# Interface mutations in a minibinder against bacterial large ribosomal subunit protein uL24

Target, uL24: MSKVNKSRLSHRPTIRLKKGDTVIIRGGADKGKTGKITAVLPKTASVIIEGVGSRKRHIHPNRHQPRGGTKDIQVPVPVSKVSLVFGGKPTRIGYALKKDGSKTRVARSAGNKEIK

Starting binder: GEEEEMELEEFLTDEAIDRAIEYFRERGYDLFSDDEIERIIRNIVYELAGNKLSDKTKEEMTKITYNVVIYKLDNQ

Predicted structure:
């Protein structure tokens, strides 16, 4: 019987942020805004953040819907533009190795305190 | 557990994005209404996720996939 080896095959070593993390935007038009991550997109190294990156999308008139409109969408934000907020301050994310061989995230600026 | 379920959701969301982009590029993205785009993306998400994820999660994935696909294809 083959076992699902999802954690190793889906490995994303460059994405240290997880759904539910509070982050702050470090650049661009949204610099200084904070919000919770609602989605992580490993292939493009980006995240969706609640209340950040909203854009108005003009819906093009077409043959099936000749009257378009406007819709709000949440655009992805590159992980390089965000930092995790821990204890109210931005931090780098590190890892600590547990006894069972698993890793846990730690907040570097908070004395390597465990995140989550 | 919870972490493994989030990893599956993330993996399948990336797959749904790729399949949706391929689908629309092959057929002419500009020919689809907004409602058609959303419906096609929902179908892709539900096909990929099947019974592995809840309907609530699949609807969240649909919204996320839609936003990413629109963002990418509107800018090409």
């Amino acid at each position: 019987m083959s076992k699902v080896n999802k954690s190793r095959l889906s490995h994303r070593p460059t994405i240290r942020l997880k759904k539910g993390d509070t982050v702050i935007i470090r650049g661009g038009a949204d610099k200084g805004k904070t919000g919770k991550i609602t989605a992580v997109l490993p292939k493009t190294a980006s995240v969706i953040i609640e209340g950040v990156g909203s854009r108005k999308r003009h819906i093009h008139p077409n043959r099936h819907q000749p009257r378009g409109g406007t819709k709000d969408i949440q655009v992805p934000v590159p992980v390089s533009k965000v930092s995790l907020v821990f204890g109210g301050k931005p931090t780098r994310i590190g890892y600590a190795l547990k006894k069972d061989g698993s890793k846990t995230r730690v907040a570097r600026s908070a004395g390597n305190k465990e995140i989550k | 557990g919870e972490e493994e379920e989030m990893e599956l959701e993330e993996f399948l969301t990336d797959e749904a994005i790729d399949r949706a982009i391929e689908y629309f590029r092959e057929r002419g993205y500009d020919l689809f209404s907004d409602d058609e785009i959303e419906r096609i993306i929902r179908n892709i998400v539900y096909e990929l996720a099947g019974n592995k994820l809840s309907d609530k999660t699949k609807e969240e994935m649909t919204k996320i996939t839609y936003n990413v696909v629109i963002y990418k294809l509107d800018n090409q």

All structures and effects on binding described here are computed predictions, not laboratory measurements.

## Contacts with target Lys71, Lys19 and Lys18

Y66F removes the hydroxyl from binder Tyr66, which rests against target Lys71 from helix 3. The mutant should bind as well as the parent sequence, meaning the best design so far, which changes only when a mutant surpasses it. Phe66 only grazes Lys71, suggesting that this contact contributes little here.

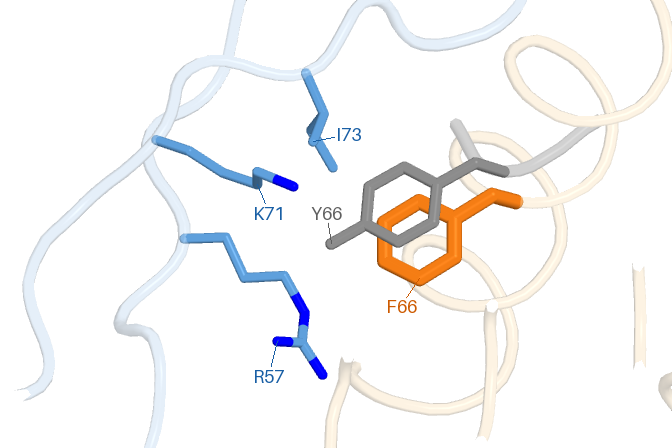
Y66F with target Arg57, Lys71 and Ile73, showing the old side chain in gray, the new in orange and target residues in blue. Dashes in these pictures mark polar contacts in a single prediction; the text counts only contacts that most of the models share.

E9Q neutralizes Glu9 in binder helix 1, a salt-bridge partner of target Lys19. With E9Q installed, the design is predicted to be an equivalent binder. Gln9 makes no lasting target contact, so the bridge appears dispensable in this background.

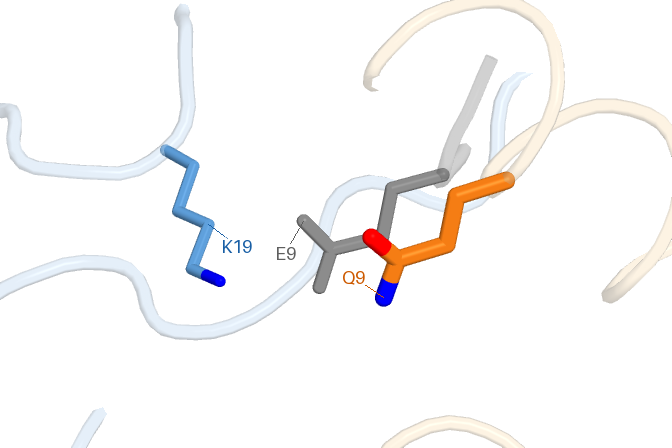
E9Q beside target Lys19.

E3R reverses the charge of Glu3 in binder helix 1, which pairs with target Lys18. Predicted affinity is unaltered. Arg3 sits near the like-charged lysine, a mismatch perhaps eased by flexibility near the chain end.

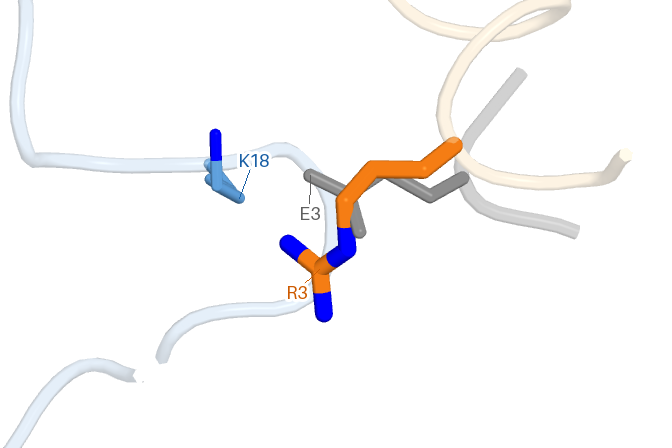
E3R beside target Lys18.

## Helix 1 against target Lys19, Val40 and Pro42

E10F puts an aromatic ring in place of binder Glu10, which lies against target Val40 and Pro42. The mutant's computed affinity probably sinks below that of the parent sequence. No reliable bound arrangement emerges; a wholly nonpolar side chain may suit this site poorly.

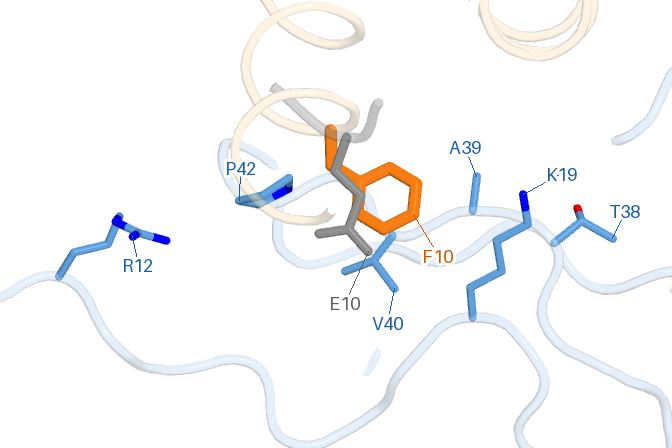
E10F with target residues including Lys19, Val40 and Pro42.

E10Y replaces the same glutamate, against target Val40 and Pro42, with a hydroxyl-bearing ring. The predicted strength of binding grows, and E10Y enters the parent sequence. Tyr10 keeps both contacts, leans on target Lys19 and hydrogen-bonds to its backbone, while binder Tyr66 leaves target Lys71. Comparison with phenylalanine suggests that the hydroxyl anchors the ring.

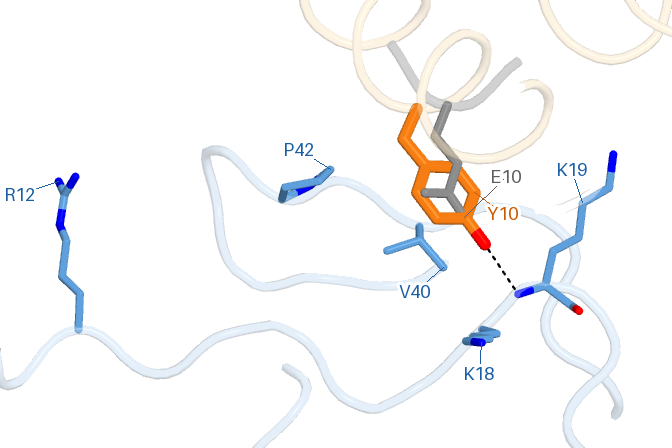
E10Y with target Arg12, Lys18, Lys19, Val40 and Pro42.

E9D shortens binder Glu9, which forms a salt bridge with target Lys19. Modelled binding is tentatively reduced. Asp9 keeps the bridge, while binder Ile64 loses contact with target Ile48. These contacts do not clearly explain the decline.

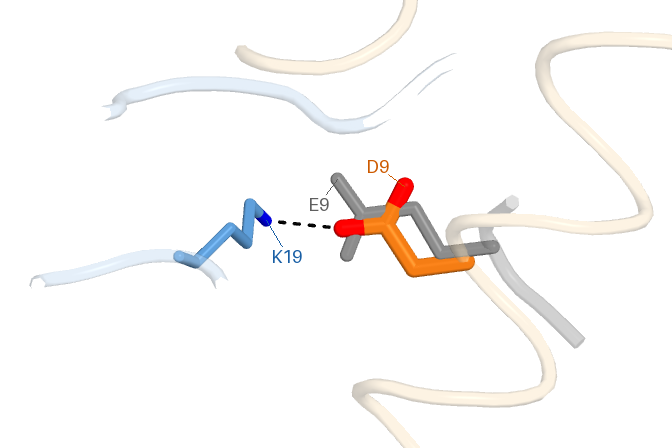
E9D beside target Lys19.

## Nonpolar patches and flanking charges

Y10F/Y71L alters two binder tyrosines: Tyr10, which meets target Lys19, Val40 and Pro42, and Tyr71 in helix 3, which covers target Val75 and Pro76. The mutant should bind far less tightly than the parent sequence. Its placement is uncertain. Losing the Tyr10 hydrogen bond plausibly contributes, but the share due to Y71L is unknown.

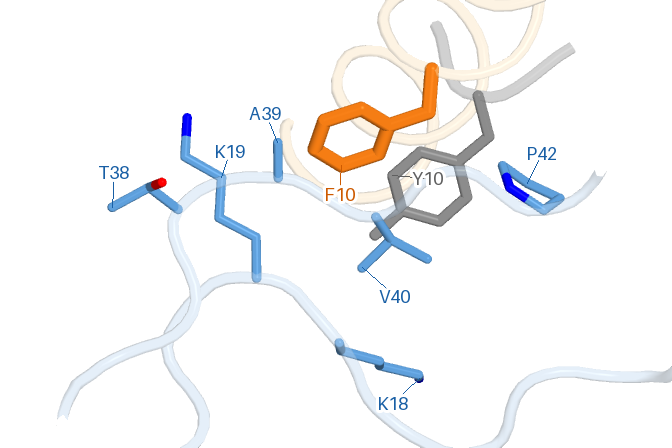
Y10F with target residues including Lys19, Val40 and Pro42.

E9N/D34W removes two binder acids, Glu9, paired with target Lys19, and Asp34 in helix 2, paired with target Arg57. With both mutations installed, the design is expected to be a far inferior binder. No well-defined complex results. Since neutralizing Glu9 is tolerated in the starting design, suspicion falls on D34W or the combination.

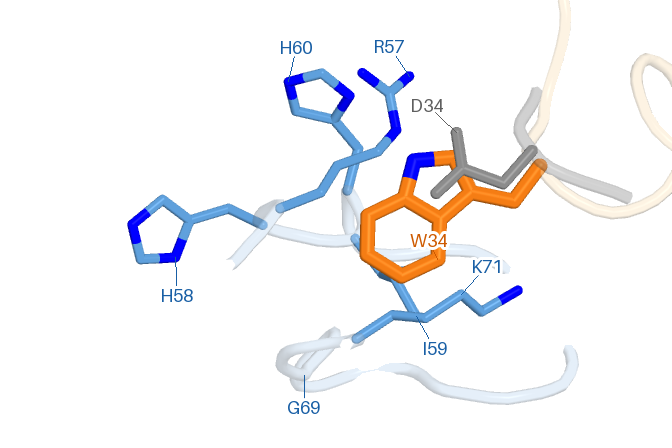
D34W, with the mutant laid onto the earlier design's pose, near target Arg57, Ile59 and Lys71.

V68A/K72Y changes binder helix 3, where Val68 contacts target Pro76 and Lys72 just brushes target Thr44. Predicted affinity is severely compromised. The mutant cannot be placed reliably. Alanine may leave a gap or tyrosine may crowd the interface, and the two effects cannot be separated.

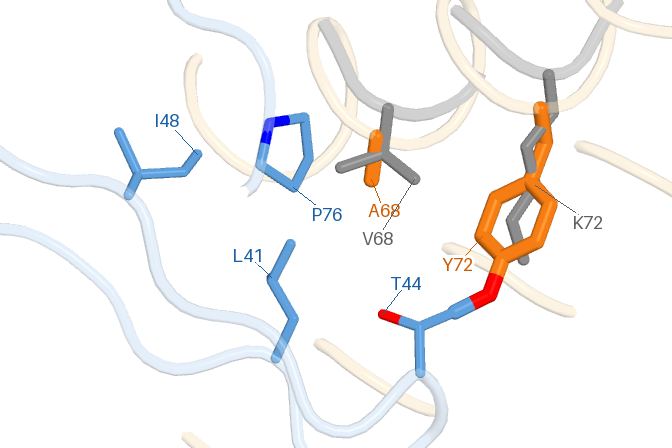
V68A/K72Y with target Leu41, Thr44, Ile48 and Pro76.

I64T puts a smaller, polar residue at Ile64 of binder helix 3, which touches target Ala39 and Ile48. Computed affinity probably rises above that of the parent sequence, and I64T is carried forward. Thr64 retains only the Ala39 contact, and binder Tyr66 regains target Lys71. Reduced bulk may let the helix seat better.

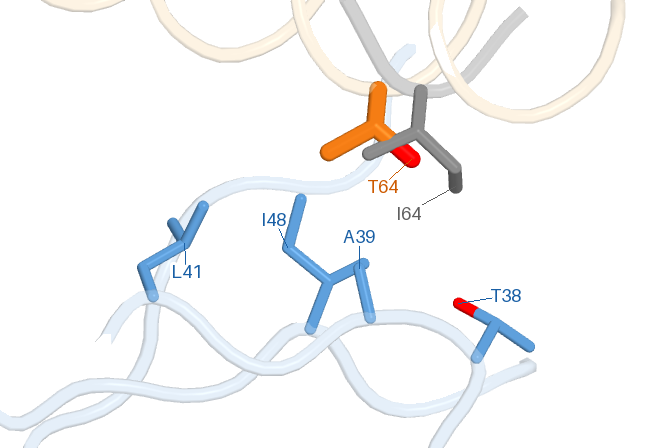
I64T with target Thr38, Ala39, Leu41 and Ile48.

E9T/N67I replaces binder Glu9, the partner of target Lys19, and Asn67 in helix 3, which lies against target Ile73. The predicted strength of binding shrinks sharply. No dependable binding mode remains. Branched, nonpolar isoleucine may fit position 67 poorly, although neither mutation is tested alone.

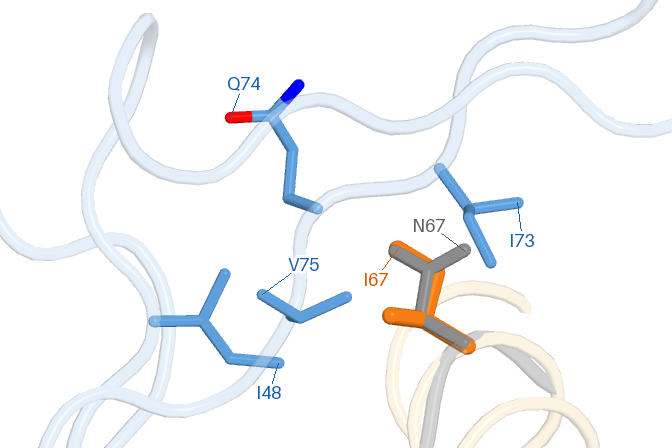
N67I, with the mutant laid onto the earlier design's pose, near target Ile48, Ile73, Gln74 and Val75.

M6R adds a positive charge at Met6 of binder helix 1, which skims target Lys18 and Lys19. Modelled binding is tentatively unchanged. Arg6 finds no stable partner, and binder Glu3 loses its bridge to Lys18, again suggesting that this pair matters little.

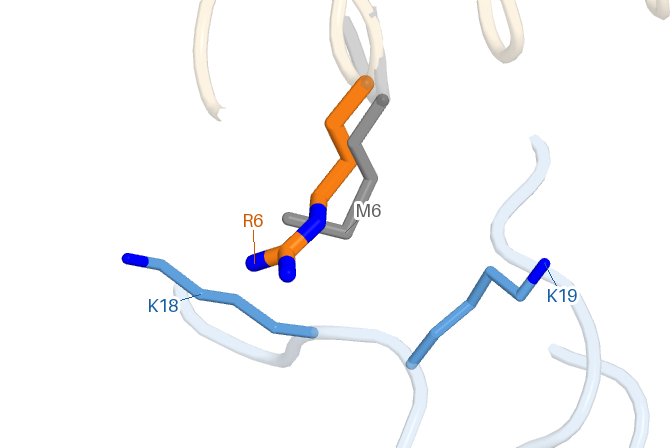
M6R beside target Lys18 and Lys19.

D14I/T64I replaces Asp14 of binder helix 1, which rests on target Lys43 and hydrogen-bonds to its backbone, and reverts binder Thr64, next to target Ala39. The mutant should bind much less tightly than the parent sequence. Its bound position is unresolved. The reversion undoes a favorable change, and isoleucine's inability to replace the Asp14 hydrogen bond may add to the cost.

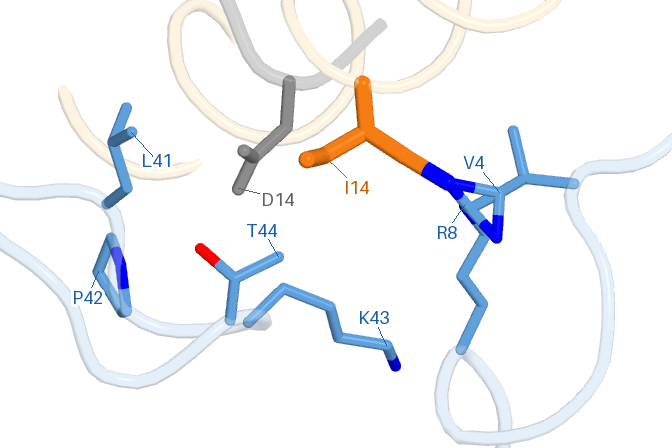
D14I with target residues including Leu41, Pro42, Lys43 and Thr44.

## The surface around target Arg57 and Ile73

I70V/D74E acts on binder helix 3, trimming Ile70, which contacts target Arg57 and Ile73, and lengthening Asp74, which pairs with Arg57. With both installed, the design is predicted to be a superior binder and becomes the parent sequence. Val70 keeps both contacts, while Glu74 keeps the bridge and also lies along Arg57. The fit may be closer, but neither mutation can be credited alone.

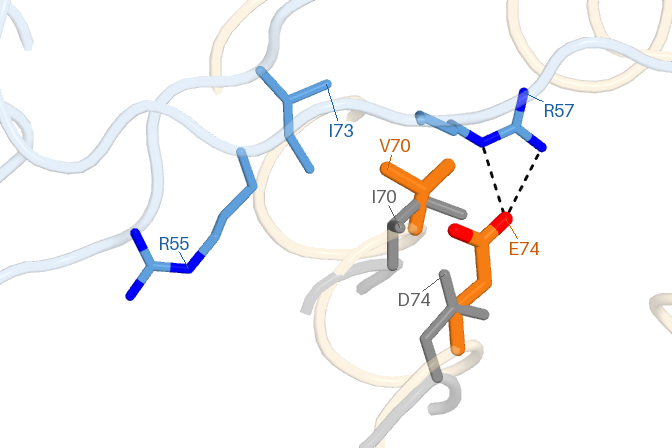
I70V/D74E with target Arg55, Arg57 and Ile73.

D34W alone replaces binder Asp34, which now bridges target Arg57 and Lys71 and touches target Ile59. Predicted affinity is compromised. Trp34 contacts target Ile59, Gln65 and Lys71, hydrogen-bonding to Gln65, and binder Ser33 reaches target His64. However, both Asp34 bridges disappear, binder Tyr29 and Tyr66 lose hydrogen bonds to Arg57, and binder Glu38 parts from Lys71. The added packing apparently cannot replace this polar network.

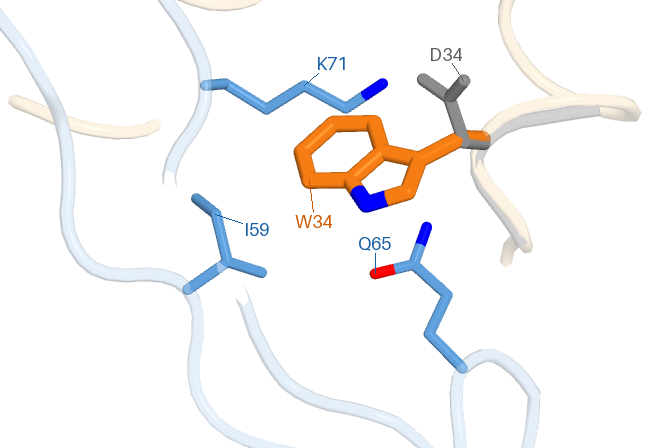
D34W, with the old binder laid onto the new pose, near target Ile59, Gln65 and Lys71.

E7L/Y66Q changes Glu7 of binder helix 1, which lacks a persistent target contact, and binder Tyr66, which now hydrogen-bonds to target Arg57 and rests on target Lys71 and Ile73. Computed affinity probably sinks far below that of the parent sequence. No trustworthy complex emerges. Loss of the ring, which Y66F preserves, is a plausible cause, though E7L may contribute.

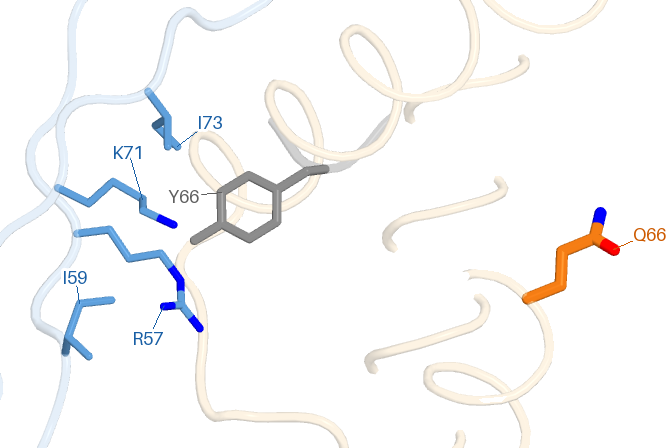
Y66Q, with the mutant laid onto the earlier design's pose, near target Arg57, Ile59, Lys71 and Ile73.

Y29E substitutes an acid for the binder loop residue Tyr29, which hydrogen-bonds to target Arg57. The predicted strength of binding persists, and the parent sequence stands. Glu29 does not engage the target steadily, and packing is lost between binder Tyr66 and target Ile73 and between binder Glu74 and Arg57. The Tyr29 hydrogen bond thus appears expendable.

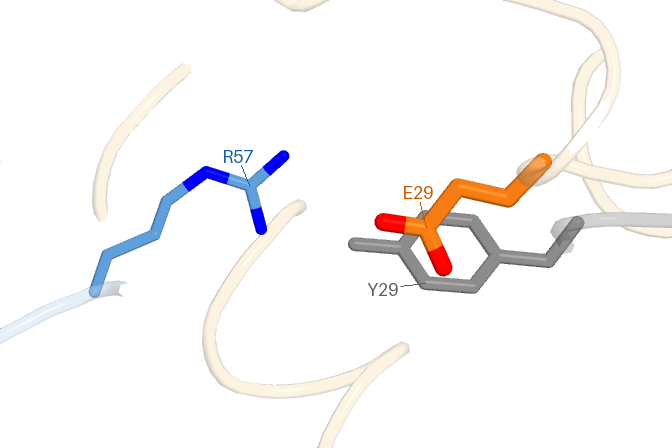
Y29E beside target Arg57.

N67D/E74D gives a charge to binder Asn67, which contacts target Ile73 and Gln74, and shortens binder Glu74, which lies along target Arg57 and pairs with it. Modelled binding is tentatively improved, and both mutations are kept. Asp67 stays against Ile73 and hydrogen-bonds to the Gln74 backbone, while Asp74 retains only the salt bridge. The new hydrogen bond may explain the gain, but its effect is not isolated.

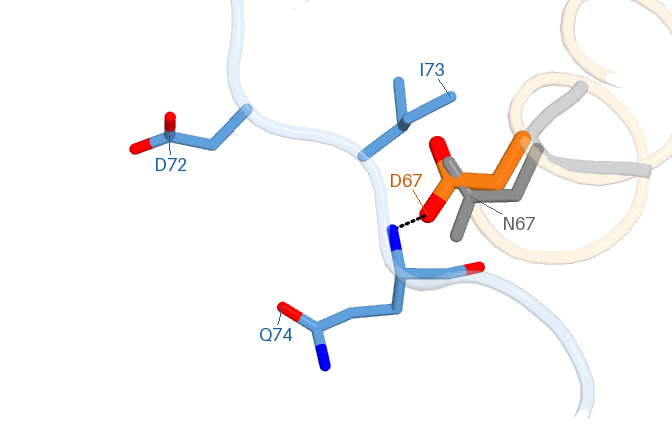
N67D with target Asp72, Ile73 and Gln74.

## The interface as a whole

The best design carries E10Y/I64T/N67D/I70V and is predicted to bind far better than the starting binder, with a confidently modelled interface.

Its sequence: GEEEEMELEYFLTDEAIDRAIEYFRERGYDLFSDDEIERIIRNIVYELAGNKLSDKTKEEMTKTTYDVVVYKLDNQ

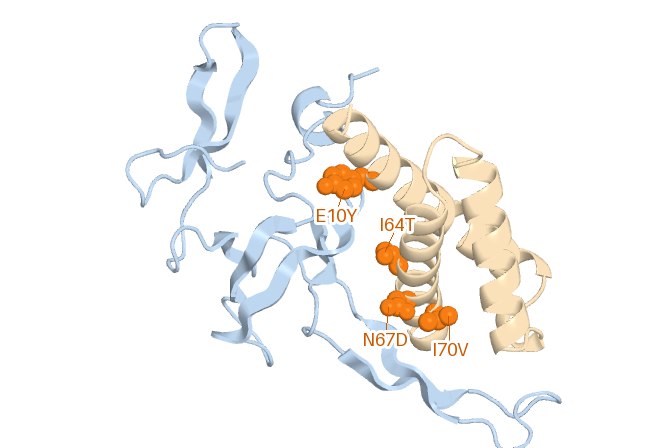
The final complex, with the target in pale blue, the binder in pale orange and side chains that differ from the start as orange spheres.

The predictions favor an acidic binder that combines nonpolar packing with hydrogen bonds to the target backbone. On binder helix 1, they favor tyrosine at position 10, against target Lys19, Val40 and Pro42, and probably aspartate at 14, by target Lys43. Around target Arg57 and Lys71, they favor binder Asp34, with either acid at 74 able to pair with Arg57. Along binder helix 3, threonine is preferred to isoleucine at 64. Evidence from paired mutations also points, less firmly, to aromatic rings at 66 and 71, aspartate at 67 and valine at 68 and 70.

Binder positions 3, 6 and 29 tolerate the substitutions tried. The predictions disfavor phenylalanine at 10, aspartate at 9 and tryptophan at 34, and more generally the exchange of polar interface residues for bulky, largely nonpolar ones.